Client: Which surface does my minibinder cover on this resolvase from Acinetobacter bereziniae?
Target: MRAYAYFRTEEVSKEDFNYADYLKKYGYEIPKNRFIFEQVKVGTPLNFRQNLIILINYTLESGDLLIIDGIDSLGSDFKEIYSIVSVIFKKGIRLVCLEFSKKEIKGDIAKYIKFATL
Starting binder: MDEAAERFEREYREIMRSAPPGSEEEREAEFEEIKRILRRAIREAGEEIPESMLDLLTSYHASVARRYRRAQ

Predicted complex (target, then binder):
Amino acid sequence: MRAYAYFRTEEVSKEDFNYADYLKKYGYEIPKNRFIFEQVKVGTPLNFRQNLIILINYTLESGDLLIIDGIDSLGSDFKEIYSIVSVIFKKGIRLVCLEFSKKEIKGDIAKYIKFATL
Amino acid sequence: MDEAAERFEREYREIMRSAPPGSEEEREAEFEEIKRILRRAIREAGEEIPESMLDLLTSYHASVARRYRRAQ
Repeated sequence: MRAYAYFRTEEVSKEDFNYADYLKKYGYEIPKNRFIFEQVKVGTPLNFRQNLIILINYTLESGDLLIIDGIDSLGSDFKEIYSIVSVIFKKGIRLVCLEFSKKEIKGDIAKYIKFATL
Repeated sequence: MDEAAERFEREYREIMRSAPPGSEEEREAEFEEIKRILRRAIREAGEEIPESMLDLLTSYHASVARRYRRAQ
């Protein structure tokens, strides 16, 4: 089983945030070539997040793990997040969000759409 | 029209419009409050929710609140 990490950042700085140490804090050690970065603003629509699209559609395979730091990494609004999470699950990709939980995300997101304000 | 979802929206909007958390402890408390009212609303609607999915939905709403406050 392979694991990839996806990081959305606005930063163009040469300052090195140590993403490997950050992941290790949560118990993940993955090869540096499996760190996928997207330099976009948090409000950027999903169709402009090309590295994420390539990752989900072409790089990840069934059984692979995708690690994200926050849910806004997957889209700019609930509709986009819902659609990308649905594709992730349909492809058998496992999803972990580090923001407030180390647990793998499971369940049917469609059942709760009416509780997504905005 | 769903009364549970409408009640959640009203309570959440009060949180969203409050002052942004200034500490890690305040961020965690806000997360737990959003989670509490969301869990209650889902149960009132007659549904069960896996904890990890509840965390996802809570994280979404915390993200929306952060974006709303930045736009003010």

Consultant: A largely hydrophobic patch toward the target's C-terminal end, edged by charged residues and loops. The binder's third helix lies across it. All structures and binding effects here are model predictions, not experimental findings.

Client: Take L56→Y as a first trial. The binder's L56, on helix 3, touches target I71 and I105.

Consultant: Predicted binding is much weaker, with no reliable pose. A hydroxyl may be costly to bury among these hydrophobic side chains.

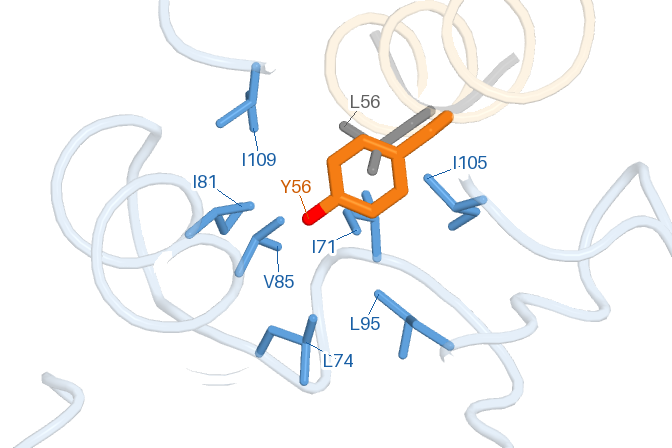
L56→Y overlaid on the earlier pose near I71 and I105, with the old side chain gray, the new orange and target residues blue. Throughout, dashed lines are the polar contacts of just the one model drawn; some don't hold up in repeat predictions, and the text doesn't count them.

Client: What if L56→Y comes with D55→E, R66→E and R67→Q? On the target, D55 touches S101, R66 pairs with D72 and E99, and R67 contacts V42 and the S76 backbone.

Consultant: That is less likely to bind, by the model, and its placement is uncertain. E66 may repel the target's acids. Why the loss is smaller than with L56→Y alone is unexplained.

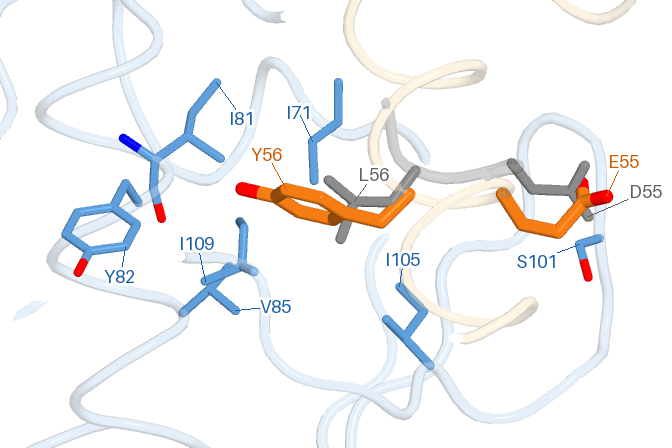
L56→Y and D55→E overlaid on the earlier pose near I71, S101 and I105.

Client: And D55→L alone, beside target S101?

Consultant: Predicted binding is far weaker, and no dependable pose emerges. This position may need a polar side chain.

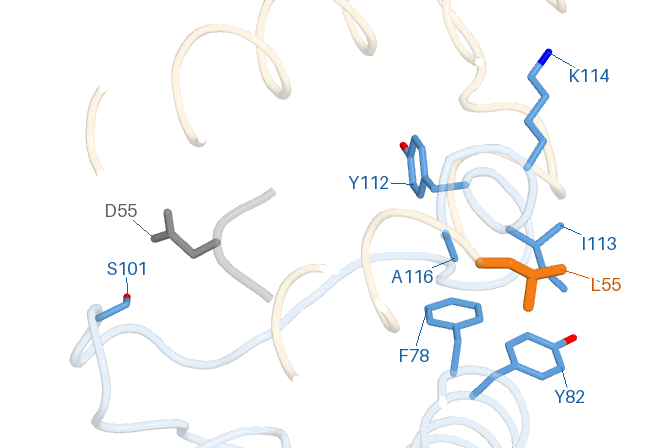
D55→L overlaid on the earlier pose, with target S101.

Client: How about E9→D, I42→V, V64→A and R67→L? Binder E9 touches T117, I42 meets Y112 and F115, V64 meets L118, and R67 reaches V42 and S76.

Consultant: Predicted binding is about the same, so the starting design stays. The binder's contacts from position 42 to Y112, 64 to L118 and 67 to S76 disappear, which suggests they are dispensable.

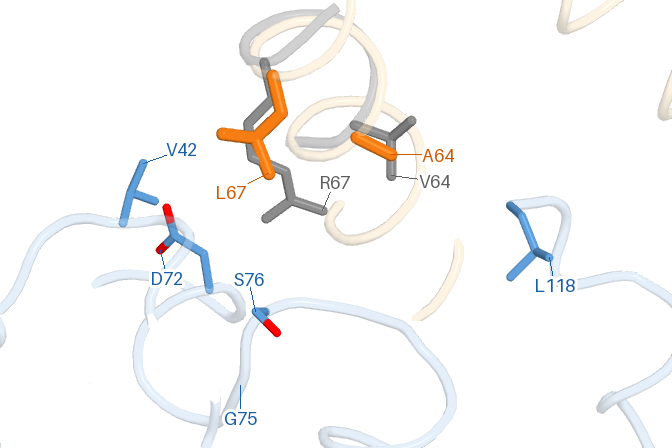
R67→L and V64→A with target V42, S76 and L118.

Client: Next, P50→Q and S52→D. The binder's loop residue P50 grazes K106, G107 and Y112, while S52 touches I105 and hydrogen-bonds to the E104 and K106 backbone.

Consultant: The model makes this much less likely to bind and cannot place it reliably. Aspartate may fail to replace serine's hydrogen bonds, though losing proline could also matter.

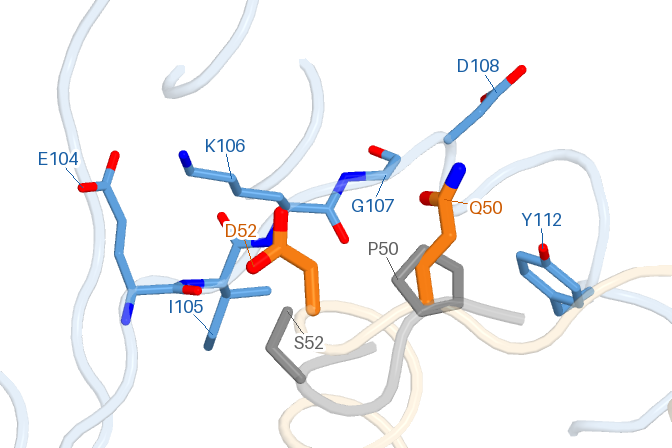
S52→D and P50→Q overlaid on the earlier pose beside target E104 to D108.

Client: What about E47→Q, in that same binder loop? E47 only brushes target K111.

Consultant: Predicted binding is stronger, making this the best design so far. Q47 hydrogen-bonds to the K111 backbone, plausibly because an amide can donate a hydrogen bond where a carboxylate cannot.

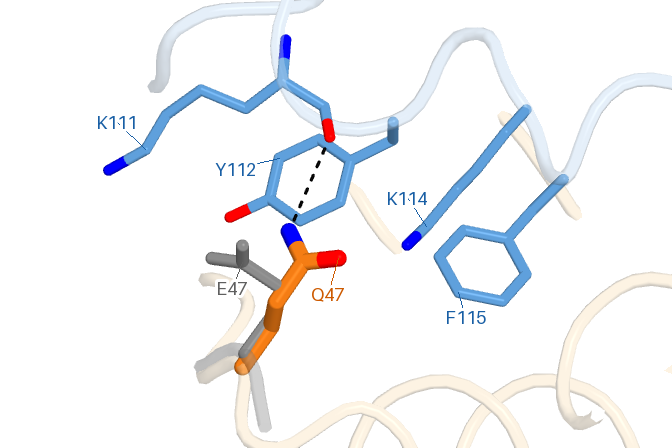
E47→Q beside target K111 and Y112.

Client: Building on that, E48→M and S59→W? Binder E48 bonds to Y112 through its backbone, and S59 touches I71 and F100 and hydrogen-bonds to E99.

Consultant: Binding is predicted to be far weaker, without a trustworthy pose. Tryptophan may crowd the space serine occupies, but neither replacement is isolated.

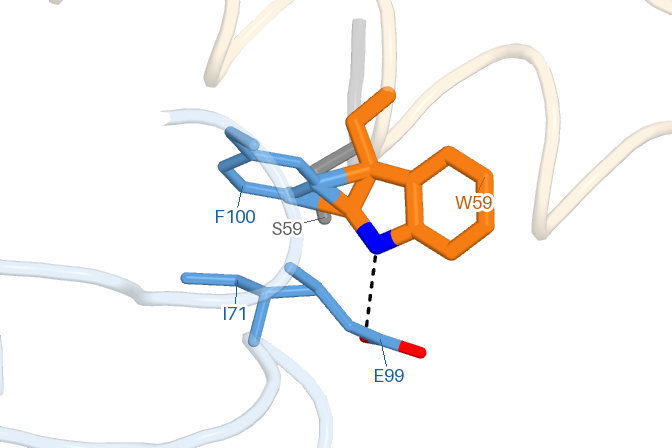
S59→W with target I71, E99 and F100.

Client: Consider E48→D, I49→V, S52→D and H61→F. Binder E48 and I49 contact Y112, S52 bonds to the target's E104 and K106, and H61 hydrogen-bonds to F115's backbone and to T117.

Consultant: This is much less likely to bind, by the model, and has no settled pose. Disrupted hydrogen bonds at both 52 and 61 could be responsible.

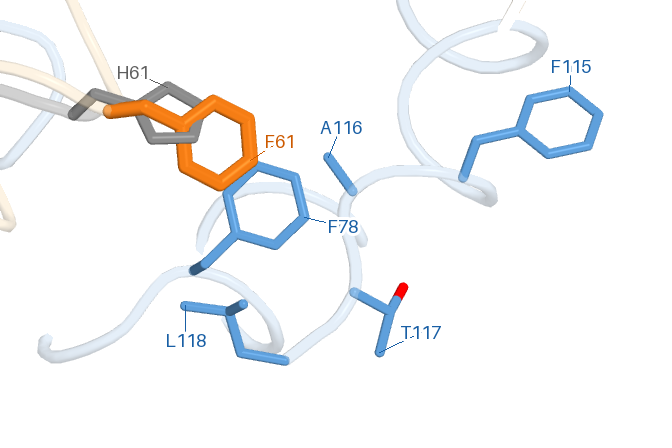
H61→F with target F115, A116 and T117.

Client: Suppose H61→F is paired with F31→Q, where the binder's helix 2 rests on target F100?

Consultant: Predicted binding again weakens sharply, leaving the pose uncertain. Phenylalanine lacks histidine's hydrogen-bonding nitrogens, and glutamine gives up an aromatic contact, so either could contribute.

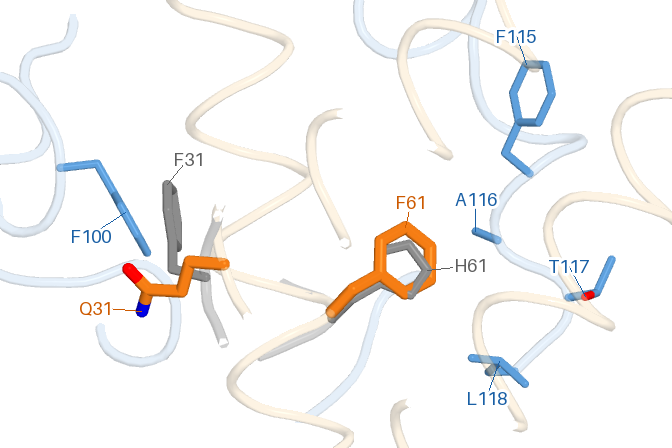
H61→F and F31→Q with target F100, F115 and T117.

Client: What does L56→F do where leucine meets target I71 and I105?

Consultant: It is more likely to bind, by the model, and becomes the best design so far. F56 keeps those neighbours and reaches L74, I81, V85 and I109. The ring seems to fill a hydrophobic pocket, and the contrast with tyrosine points to the hydroxyl as that residue's problem.

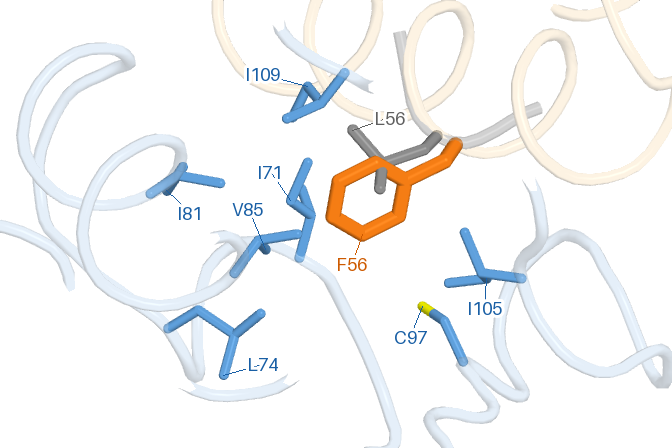
L56→F among target I71, L74, I81, V85, I105 and I109.

Client: Now Y12→F and A62→R. Binder Y12, on helix 1, touches L118, and A62 has no lasting target contact.

Consultant: Predicted binding strengthens, and both carry forward. F12 still meets L118, R62 forms a salt bridge with E99, and binder R67 gains one with D72. Charge pairing may explain the gain, though the replacements share the credit.

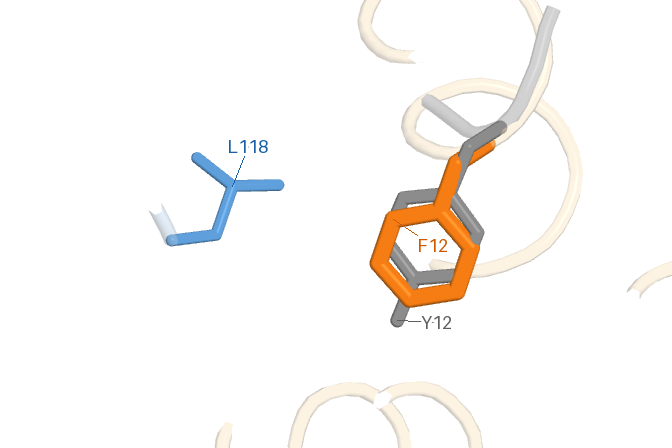
Y12→F beside target L118.

Client: Then E9→R, F56→I, S59→N and Y60→F? Binder E9 now touches L118, F56 fills the pocket, and S59 contacts E99 and F100. Y60 lies against F78, I81 and A116 and bonds to the L118 backbone.

Consultant: The variant is far less likely to bind, by the model, with no reliable placement. Isoleucine may underfill the pocket, and F60 has no hydroxyl to bond with, but the causes cannot be separated.

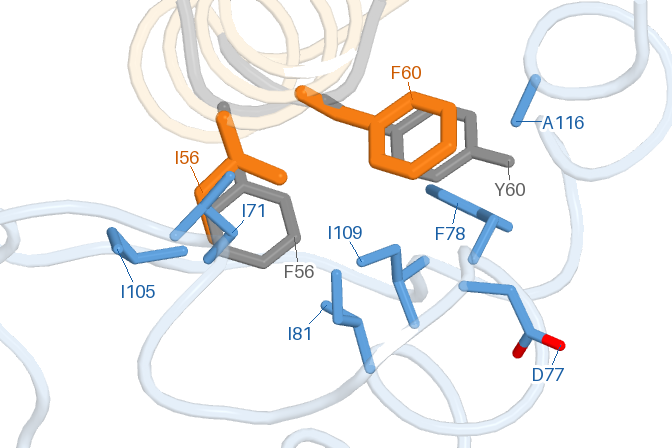
Y60→F and F56→I with target I71, F78, I81 and I105.

Client: And Y60→F with D2→E, A5→F and M53→Q? Binder D2 pairs with K114, A5 touches K114 and F115, and M53 lies against K106, G107, I109 and Y112.

Consultant: Predicted binding is much weaker and the pose unresolved. Polarity at 53, bulk at 5 or the missing hydroxyl at 60 might each play a part.

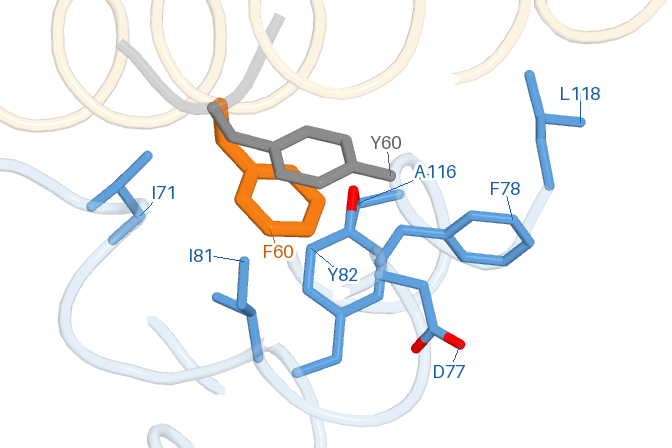
Y60→F with target F78, I81, A116 and L118.

Client: What of M1→S, A5→P, E9→R and E28→Q? Binder M1 and E28 make no consistent target contact, A5 touches K114 and F115, and E9 touches L118.

Consultant: Together they are more likely to bind, by the model, giving a new best design so far. P5 keeps alanine's neighbours, R9 touches T117 and hydrogen-bonds to the K114 backbone, and binder F8 meets F115. S1 and Q28 stay out of contact. Helix 1 may sit more snugly, but no single replacement can be credited.

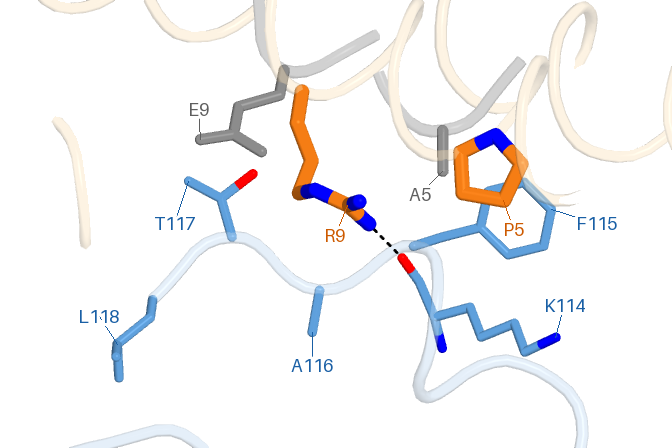
E9→R and A5→P with target K114, F115 and T117.

Client: From there, F12→L? The binder's ring now rests on T117.

Consultant: Predicted binding is weaker. L12 meets L118 instead, while binder D2 loses its K114 salt bridge and P5 leaves K114 and F115. The ring may help position helix 1.

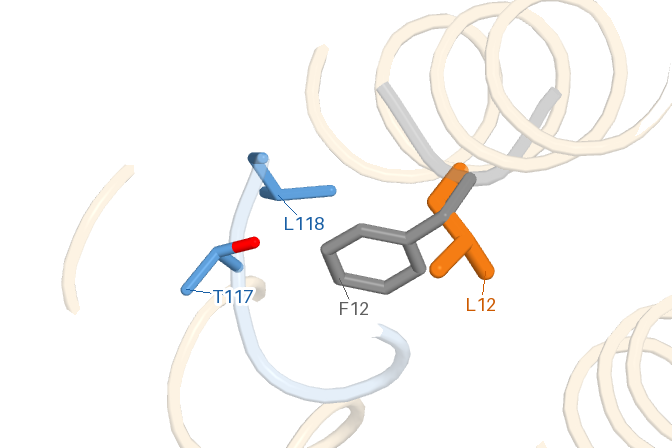
F12→L with target T117 and L118.

Client: How do P5→F and Y60→F fare? Binder P5 touches K114 and F115. Y60 contacts F78, I81 and A116, and now bonds to the T117 backbone.

Consultant: They are much less likely to bind, by the model. F5 keeps proline's neighbours, but F60 retains only I81, and binder R9 loses its bond to K114. The hydroxyl may anchor Y60, although Y60→F never appears alone.

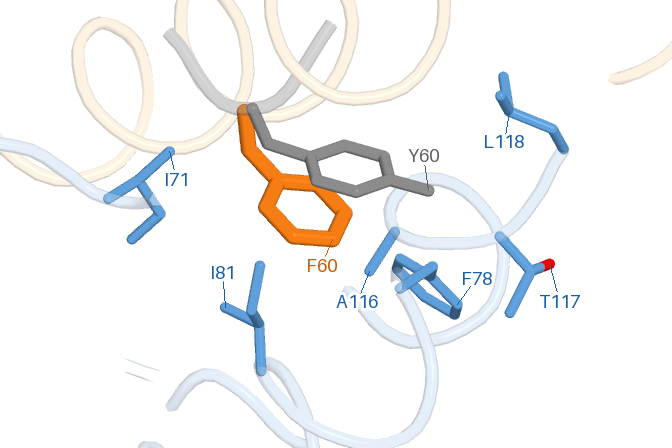
Y60→F with target F78, I81, A116 and T117.

Client: And M53→Q by itself? That helix 3 methionine touches target G107, I109 and Y112.

Consultant: Predicted binding is far weaker. Q53 gains a hydrogen bond to the D108 backbone but loses Y112, and binder Q47 lets go of K111. A polar bond apparently cannot replace hydrophobic packing here.

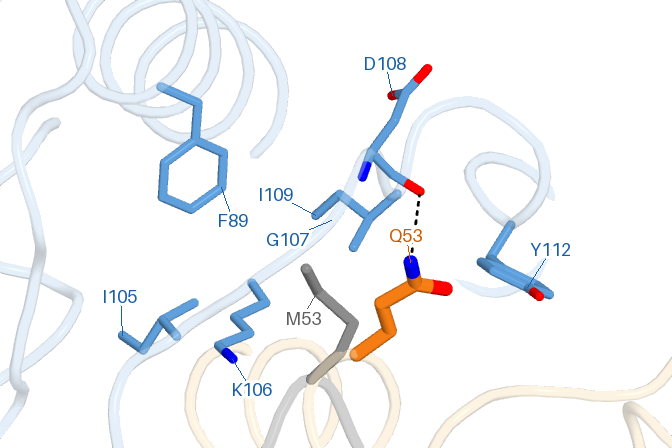
M53→Q with target G107, D108, I109 and Y112.

Client: Which design is best overall?

Consultant: The one carrying M1→S, A5→P, E9→R, Y12→F, E28→Q, E47→Q, L56→F and A62→R. Its predicted binding is much stronger than the starting design's, and its modelled interface is confident.
Final binder: SDEAPERFRREFREIMRSAPPGSEEERQAEFEEIKRILRRAIREAGQEIPESMLDFLTSYHRSVARRYRRAQ

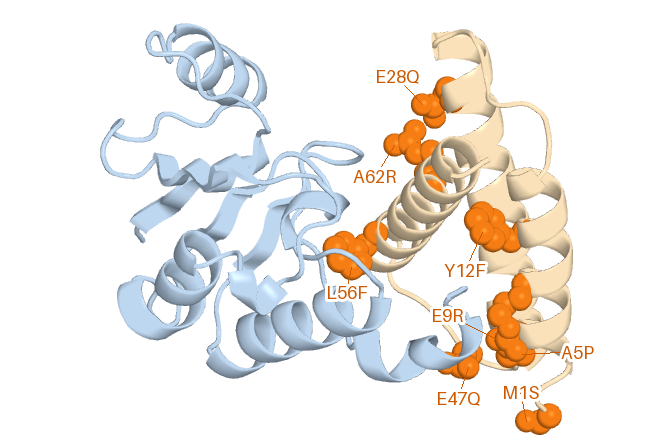
The final complex, with the target pale blue, the binder pale orange and side chains that differ from the start as orange spheres.

Client: So what does this target want from a binder?

Consultant: The predictions favor a hydrophobic centre on helix 3: F56 in the pocket around target I71, I81 and I105, and M53 against I109 and Y112. They also favor an aromatic ring at binder position 12 and an amide at 47 to reach the K111 backbone.

On evidence from combined replacements, they favor keeping the binder's S52, Y60 and H61 for hydrogen bonds to the target backbone, a small residue at 59, and arginines at 62 and 66 facing target E99 and D72. P5 and R9 appear to suit the target's K114 to T117 stretch.

The clearest things to avoid are tyrosine at 56, leucine at 55, glutamine at 53 and, less severely, leucine at 12.